# Side-chain swaps in a minibinder against ubiquinone biosynthesis O-methyltransferase

The target was ubiquinone biosynthesis O-methyltransferase, an enzyme that methylates precursors of coenzyme Q. Its site consisted of a largely nonpolar helical stretch and a neighbouring strand and loop.

Target sequence: MSDATTDTPSNTSGGQTIRPEEAAHFGRLARDWWDPKGSSAMLHKLNPVRLEFLRDAIDVHWAGDIRNARPLAGKSALDVGCGAGLLCEPLARMGAQVTGVDAAPENVAAASVHAEGVGLDIRYMAGEIGSLDIGTFDLVTAMEVVEHVADKAAFVRELAARLADDGLMVLSTPNRTPQSRLLMIGAAEGLGMIPKGTHHWDDFIMPGELGDLLSEAGLSMGEPRGIGFSPMKGLHLGDDMSLNYIVTARKA

Starting binder, 68 residues: MTEIEKRLSKMDSDELFDAFPEAMEKAHENGGDAEAVETIRVYMRPFLSDKFTEEFLQMPEFQEFISN

Here is the predicted structure of the unmutated complex.
Amino acid sequence: MSDATTDTPSNTSGGQTIRPEEAAHFGRLARDWWDPKGSSAMLHKLNPVRLEFLRDAIDVHWAGDIRNARPLAGKSALDVGCGAGLLCEPLARMGAQVTGVDAAPENVAAASVHAEGVGLDIRYMAGEIGSLDIGTFDLVTAMEVVEHVADKAAFVRELAARLADDGLMVLSTPNRTPQSRLLMIGAAEGLGMIPKGTHHWDDFIMPGELGDLLSEAGLSMGEPRGIGFSPMKGLHLGDDMSLNYIVTARKA
Amino acid sequence: MTEIEKRLSKMDSDELFDAFPEAMEKAHENGGDAEAVETIRVYMRPFLSDKFTEEFLQMPEFQEFISN
Repeated sequence: MSDATTDTPSNTSGGQTIRPEEAAHFGRLARDWWDPKGSSAMLHKLNPVRLEFLRDAIDVHWAGDIRNARPLAGKSALDVGCGAGLLCEPLARMGAQVTGVDAAPENVAAASVHAEGVGLDIRYMAGEIGSLDIGTFDLVTAMEVVEHVADKAAFVRELAARLADDGLMVLSTPNRTPQSRLLMIGAAEGLGMIPKGTHHWDDFIMPGELGDLLSEAGLSMGEPRGIGFSPMKGLHLGDDMSLNYIVTARKA
Repeated sequence: MTEIEKRLSKMDSDELFDAFPEAMEKAHENGGDAEAVETIRVYMRPFLSDKFTEEFLQMPEFQEFISN
């Protein structure tokens, strides 16, 4: 059964026209992003670990039951730096009304294509968080984003502005250590597990530095956990913050 | 002390980290030549346990990388 595609919002909204080669391009980008062996393979391995931390943080913050399949029902969530939606879609399946923001319009287009294909209603927007009028959210996530931002203090203030008074923020970022320099810059990029040039070690953020940024924005940082790596186990939560860490924040 | 260890012991921290991608590239280009792999092992020694290092060298991803 063929379906008409003429009623898509992008084809009928004022001034926007998507050519067939652009739609095919975004479809290929979505398939690559969502392929566990594609260019985002490391994010696919990272995602279960981030979701493990996130689920516990959600249940603790809202006094939830771990057996509840939809712990975010009735809550709004913002994912900043959402890429092709690898975190947005799990958040939507947890019951949240999800907004995903990414600076790259191609990422947002790929994310929209994938979410439509799996029947999820997620609001994706391209742009810098500070320029978007999107209100406040119960949950704000910023995973592997802060290290890429030129003005980190301004960025953290913009995240704080989108957080509801009783909301929960979760952030993850590489730590600036000798181990992360060797393994994330040297080995992971060298083996092709992440794209070359993805990281600049000088831009990595130590937990104390993130705590200062959050404090200056009126937020208190929770106890960070490490996202560690071992060749036998792969990525895992634990006390080893030498590569990467994940942490909660909330309004002070 | 091996010749590799002598060479690396003369490097400051930035030189050591800047040279590691070259060691990885040489190991890839040379099909896992023993000297190239030993260079990688010695680079990892100051930062990572011997157990971690040997397990890393046995990772399927690394073995595929050096089998070119």

The helical stretch of the target included P178, Q179, R181, L182, L183, G186, A187 and L191, while the strand and loop supplied F229, P231 and M232. The binder covered these with its second, fourth and fifth helices and nearby loops, and its D14 formed a salt bridge with target R181.

All structures and binding outcomes here were computed, and none was measured. Each design was built on and compared with the current lead, the best variant up to that point.

## F17Y and E61D

With F17Y and E61D swapped in, the design ended up a far weaker predicted binder than the start. Binder F17, in helix 2, had packed against target P178, R181 and L182, whereas E61, in helix 5, only grazed target L191. The variant could not be placed reliably. An added hydroxyl at the packed position was the likelier cause, although the swaps were not separated.

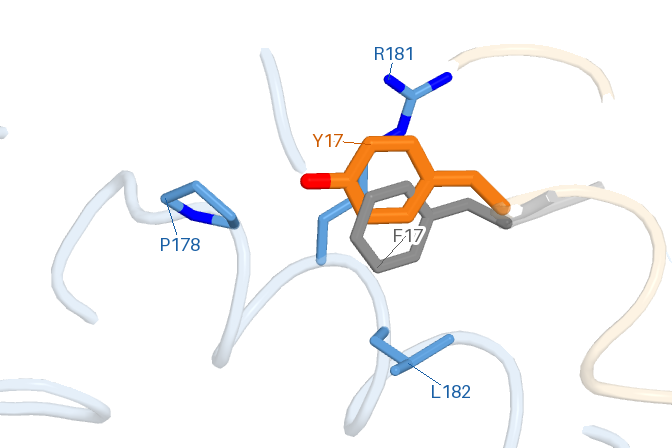
Binder F17Y, with the old side chain in gray, the new one in orange, and target P178, R181 and L182 in blue. Throughout, dashed lines are the polar contacts of just the one model drawn; the text goes by what most predictions agree on, which may be fewer bonds.

## S13E

S13E in the binder was expected to raise affinity for the target. The serine, in helix 2, had made no lasting contact, while the longer glutamate just reached target P178. Extra reach may have helped, but so light a touch explained little. This design became the current lead.

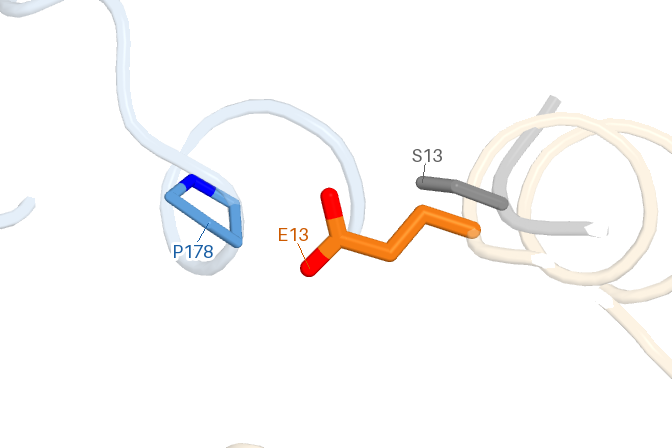
Binder S13E beside target P178.

## F20L and E55D

F20L with E55D meant a probable large impairment. Binder F20, in helix 2, had lain over target L182, G186 and A187, and E55, in helix 4, against target P231 and M232. No dependable bound arrangement emerged. Glycine and alanine leave a shallow surface that a broad ring may cover better than leucine, and aspartate is a methylene shorter than glutamate, so either swap could have cost packing.

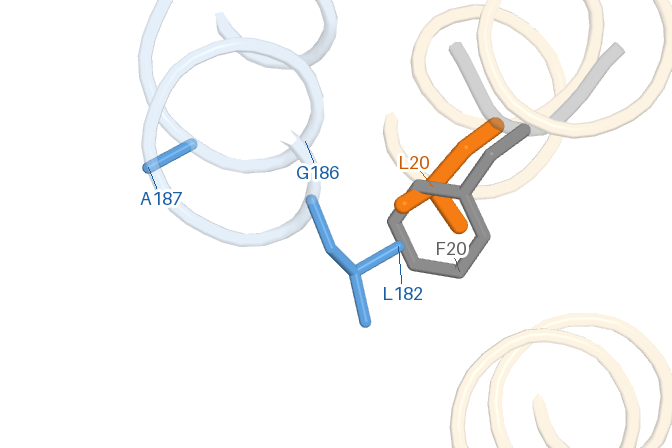
Binder F20L with target L182, G186 and A187.

## F17Y and T39S

If tested, F17Y with T39S was predicted to come out far behind the current lead. Binder T39, in helix 3, had no persistent contact with the target, and the variant's position on the site was uncertain. The same result with different companion swaps cast suspicion on F17Y, whose hydroxyl may have lacked room or a hydrogen-bond partner.

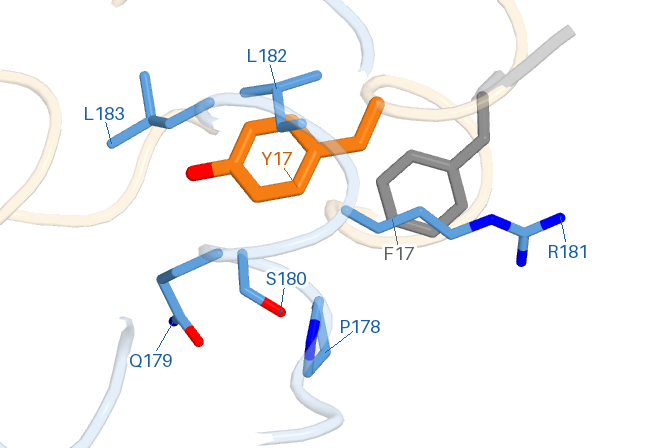
Binder F17Y laid onto the earlier design's pose, with target P178, R181, L182 and their neighbours.

## E13K and F52R

When E13K and F52R were introduced, modelled binding weakened sharply. Binder F52, in helix 4, had joined the two parts of the site by touching target L183, F229 and P231, while E13 merely brushed target P178. No convincing complex was found. Arginine put a charge into a nonpolar cluster, a plausible penalty, though the charge reversal at position 13 may have contributed.

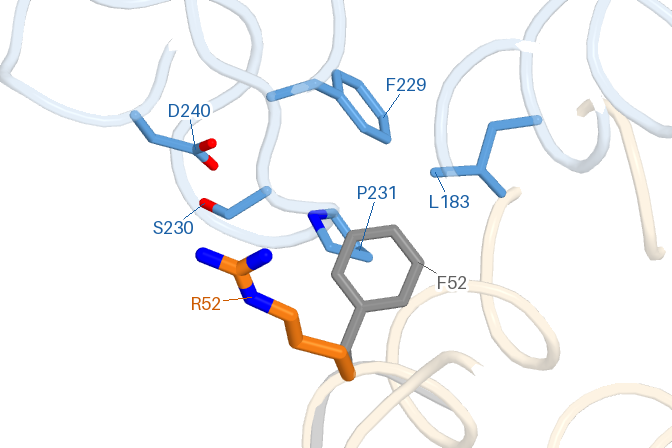
Binder F52R superimposed on the earlier design's pose, near target L183, F229 and P231.

## F56V

F56V left predicted affinity greatly diminished versus the current lead. The ring, in binder helix 4, had rested on target A187 and L191, and with valine the binder had no well-defined placement. This lone swap suggested that nonpolar character was insufficient here: a short, branched side chain probably could not fill the space occupied by the ring.

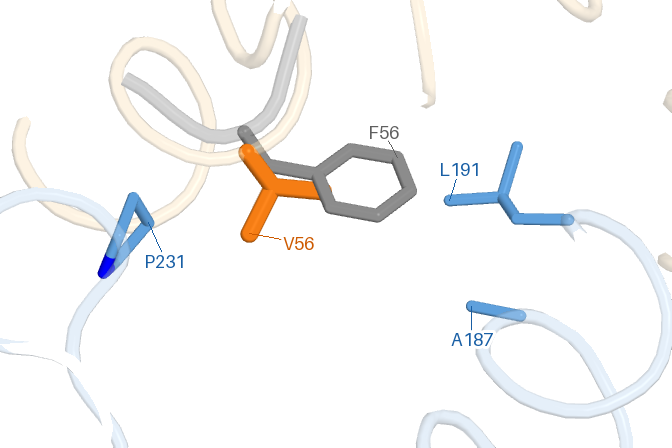
Binder F56V laid onto the earlier design's pose, with target A187, L191 and P231.

## E13Q

Swapping in E13Q gave a design predicted to bind much like the current lead. Glutamine skimmed target P178 as glutamate had. Since the two have similar length, the negative charge appeared unnecessary at this edge of the interface. The lead kept E13.

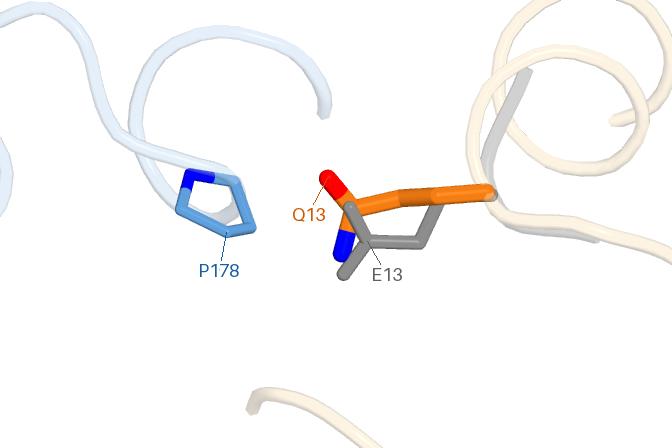
Binder E13Q next to target P178.

## P21M and L48F

P21M and L48F together were expected to raise affinity. In binder helix 2, P21 had lacked a stable contact, whereas methionine settled on target G186. In the binder loop, L48 had met only target L183, whereas phenylalanine also reached Q179 and L182.

Neighbours adjusted as well. Binder F17 exchanged target P178 and L182 for I185 and G186, binder F47 gained packing against target Q179, and binder M44 lost target L182. Broader coverage of the target helix could explain the gain, as could relieving a binder helix of a proline, and neither swap could be credited alone. Both were carried forward in the new lead.

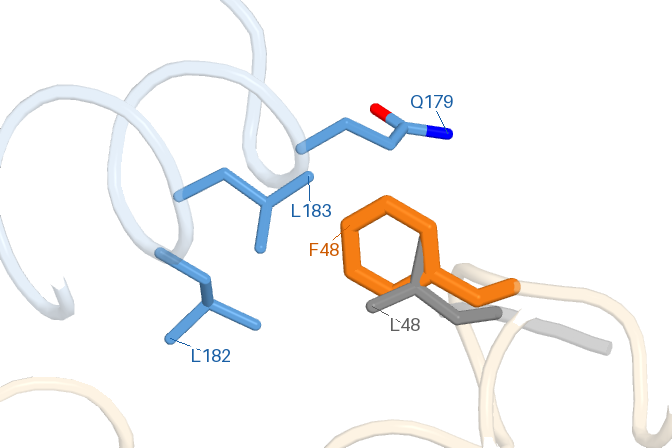
Binder L48F with target Q179, L182 and L183.

## E55Y and M59I

The computed verdict on E55Y with M59I was a large impairment. At binder position 55, tyrosine kept target P231 but traded M232 for F229. Binder M59, in a loop, had packed against target F229 and P231, while isoleucine held no regular contact. Binder F52 also lost target P231. The new ring apparently did not compensate for the looser fit around this patch.

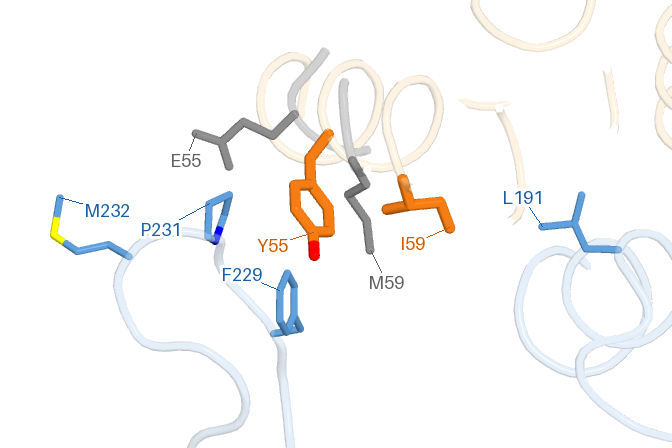
Binder E55Y and M59I with target L191, F229, P231 and M232.

## E25Y and E55Q

In a test, E25Y with E55Q would be expected to fall behind the current lead. Binder position 25, in helix 2, made no sustained target contact in either form, and Q55 lay against target P231 and M232 just as glutamate had. The contacts did not explain the loss, although both swaps removed a negative charge.

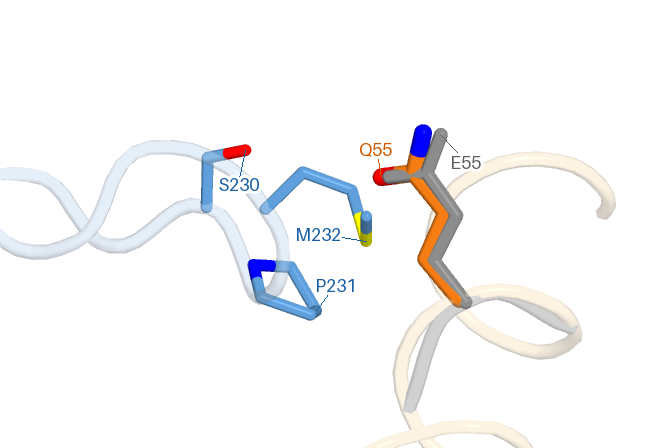
Binder E55Q beside target S230, P231 and M232.

## F17L and F65L

Introducing F17L and F65L weakened predicted binding. Binder L17 retained target R181 but gave up I185 and G186. In binder helix 5, L65 retained target L191 but gave up G190. Each leucine thus lost a glycine contact, consistent with flat rings being better suited to covering exposed helix backbone.

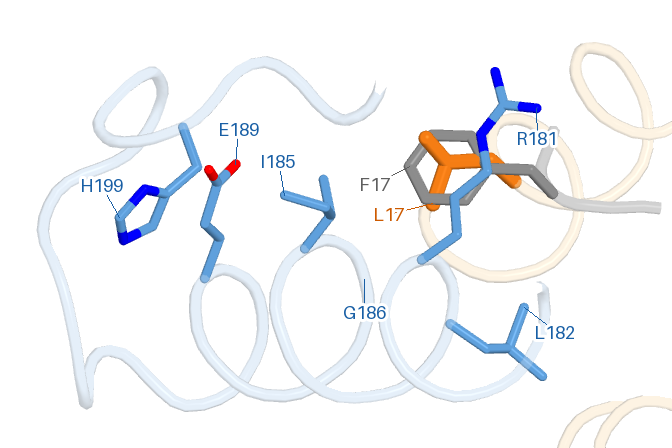
Binder F17L amid target residues including R181, I185 and G186.

## F20Y and F56Y

For F20Y with F56Y, computed affinity stood far below that of the current lead. Binder Y20 preserved the contacts with target L182 and G186. Binder position 56, which in this lead rested on target L183, shifted to A187. These modest changes hardly accounted for so large a loss, but burying hydroxyls against a nonpolar surface would carry a cost in stripping away their water.

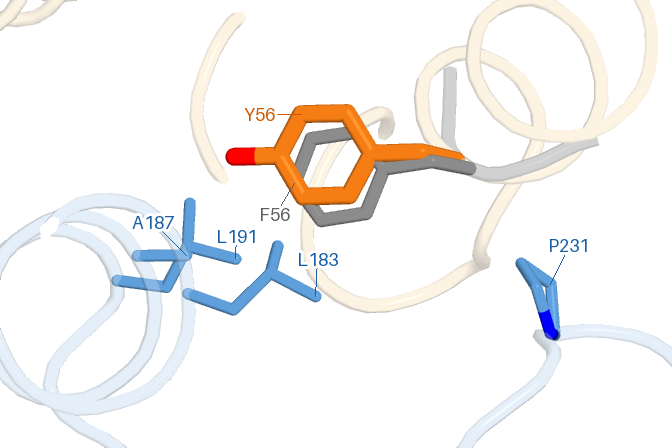
Binder F56Y with target L183, A187, L191 and P231.

## E13R and F52R

With E13R and F52R swapped in, the design was modelled as a far weaker binder, and it sat differently on the target. Binder R13 exchanged glutamate's faint contacts with target P178 and R181 for hydrogen bonds to the backbone of target K37 and G38 and packing against target L191 and M193. Binder R52 left the target's L183, F229 and P231 cluster for a salt bridge with target E189. These polar contacts seemed a poor substitute for the original nonpolar fit.

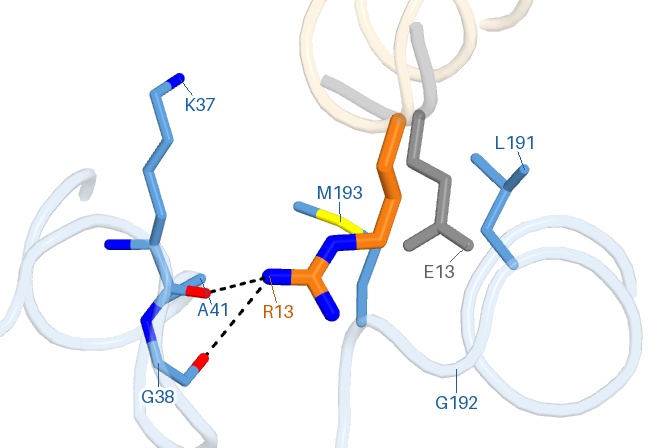
Binder E13R, with the old binder laid onto the new pose, near target K37, G38, L191 and M193.

## F65V

F65V in the binder was expected to lower affinity. Valine still met target L191 but no longer covered G190, the same loss seen with leucine. Made alone, this swap supported a role for the ring's reach, though the penalty was milder than for valine at binder position 56.

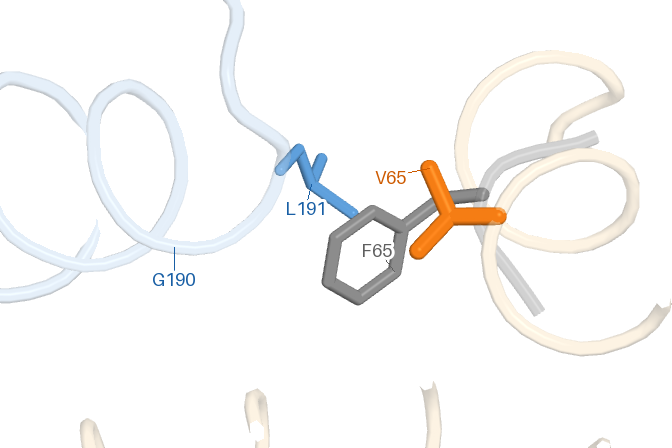
Binder F65V with target G190 and L191.

## F52M and F56Y

F52M with F56Y amounted to a probable severe impairment. Both binder rings had touched target L183, with F52 also meeting target F229 and P231, and the variant yielded no trustworthy pose. Flexible methionine may have replaced a ring poorly, but F56Y had already appeared in a much weaker predicted binder, so the blame could not be divided.

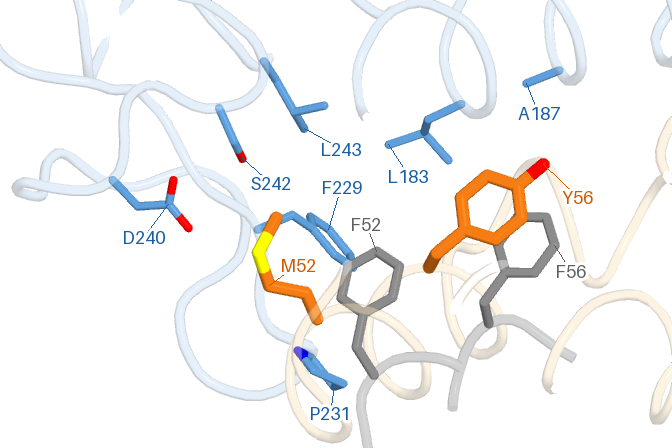
Binder F52M and F56Y near target L183, A187, F229 and P231.

## F17T and F48H

If put to the test, F17T with F48H was expected to trail the current lead by a wide margin. Binder F17 had covered target R181, I185 and G186, and binder F48 had covered target Q179, L182 and L183. The variant's binding mode remained unresolved. A small threonine and a polar histidine probably eroded nonpolar coverage of the target helix.

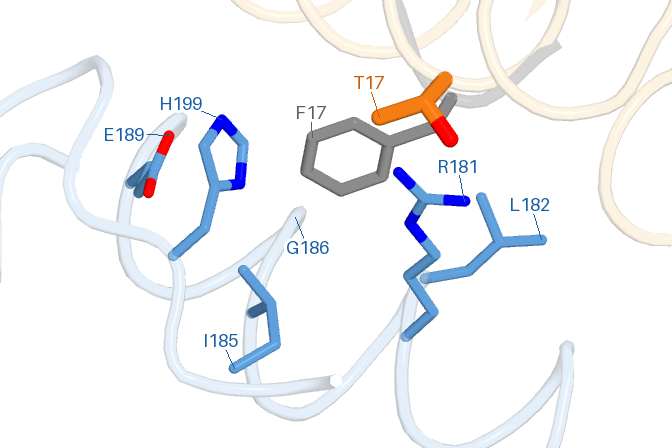
Binder F17T superimposed on the earlier design's pose, near target R181, I185 and G186.

## E13I and M24Y

Once E13I and M24Y were introduced, predicted binding weakened greatly. Binder E13 had lightly touched target P178 and R181, while M24, also in helix 2, had packed against target G190 and L191. No credible placement resulted. Tyrosine may have been too bulky at position 24, or isoleucine ill suited to the rim of the interface.

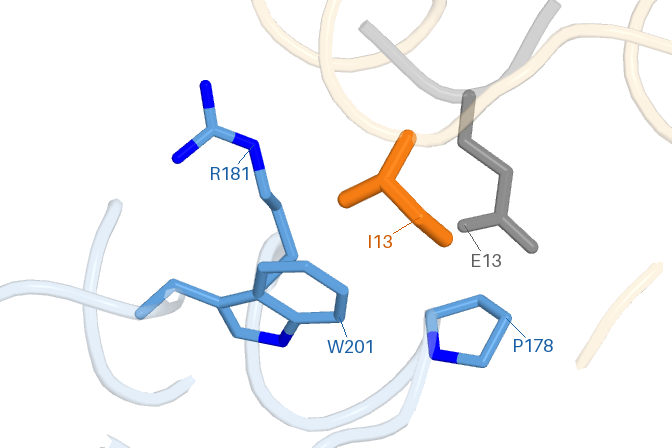
Binder E13I with target P178, R181 and W201.

## M24L and F47Y

With M24L and F47Y, predicted affinity improved over the current lead. Binder L24 left target G190 and L191 and only grazed G186 and A187. In the binder loop, Y47 kept the contacts of phenylalanine with target P178, Q179 and L182. The contacts offered no clear reason for the gain, although the polar neighbourhood of target Q179 may have accommodated a hydroxyl. Both swaps were kept.

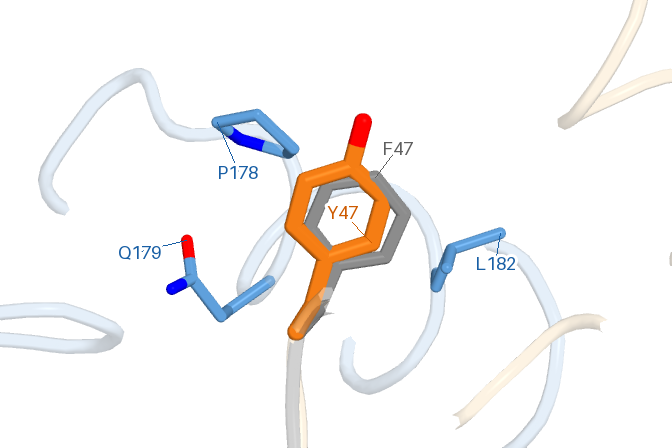
Binder F47Y with target P178, Q179 and L182.

## The resulting design and the target's preferences

The best design overall carried S13E, P21M, M24L, F47Y and L48F. It was predicted to bind far better than the start, with a confidently modelled interface.

Final sequence: MTEIEKRLSKMDEDELFDAFMEALEKAHENGGDAEAVETIRVYMRPYFSDKFTEEFLQMPEFQEFISN

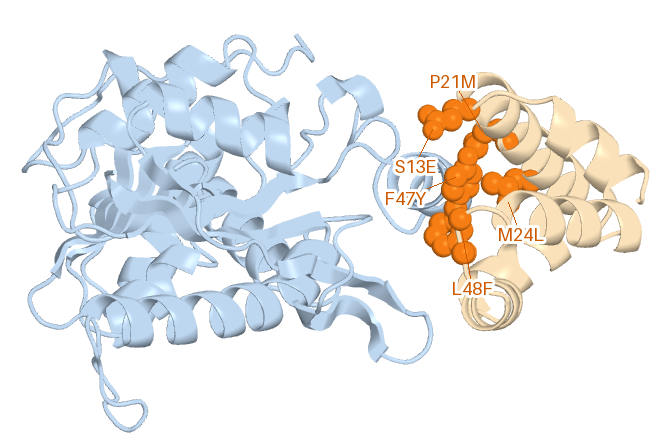
The whole final complex, with the target in pale blue, the binder in pale orange, and side chains that differ from the start as orange spheres.

The predictions favored broad, nonpolar rings along the target helix: binder F17 and F20 around target G186, F48 on target L182 and L183, F56 across target L183, A187 and L191, and F65 on target G190 and L191. Binder F52 linked that helix to target F229 and P231, supported by binder E55 and M59. Single swaps backed phenylalanine at positions 56 and 65, while the evidence for the other rings came from pairs.

Around this core, the favored binder had glutamate or glutamine at 13, methionine at 21 alongside F48, and leucine at 24 alongside Y47. Its D14 salt bridge to target R181 and its F62 contact with target L191 persisted but were never varied.

The predictions argued against shrinking the core rings and, less directly, against tyrosine at binder positions 17, 20, 24 or 56, arginine at 52, histidine at 48, and replacing E55 or M59. They favored covering the target's glycines and leucines with large nonpolar faces and keeping polar groups near the margins.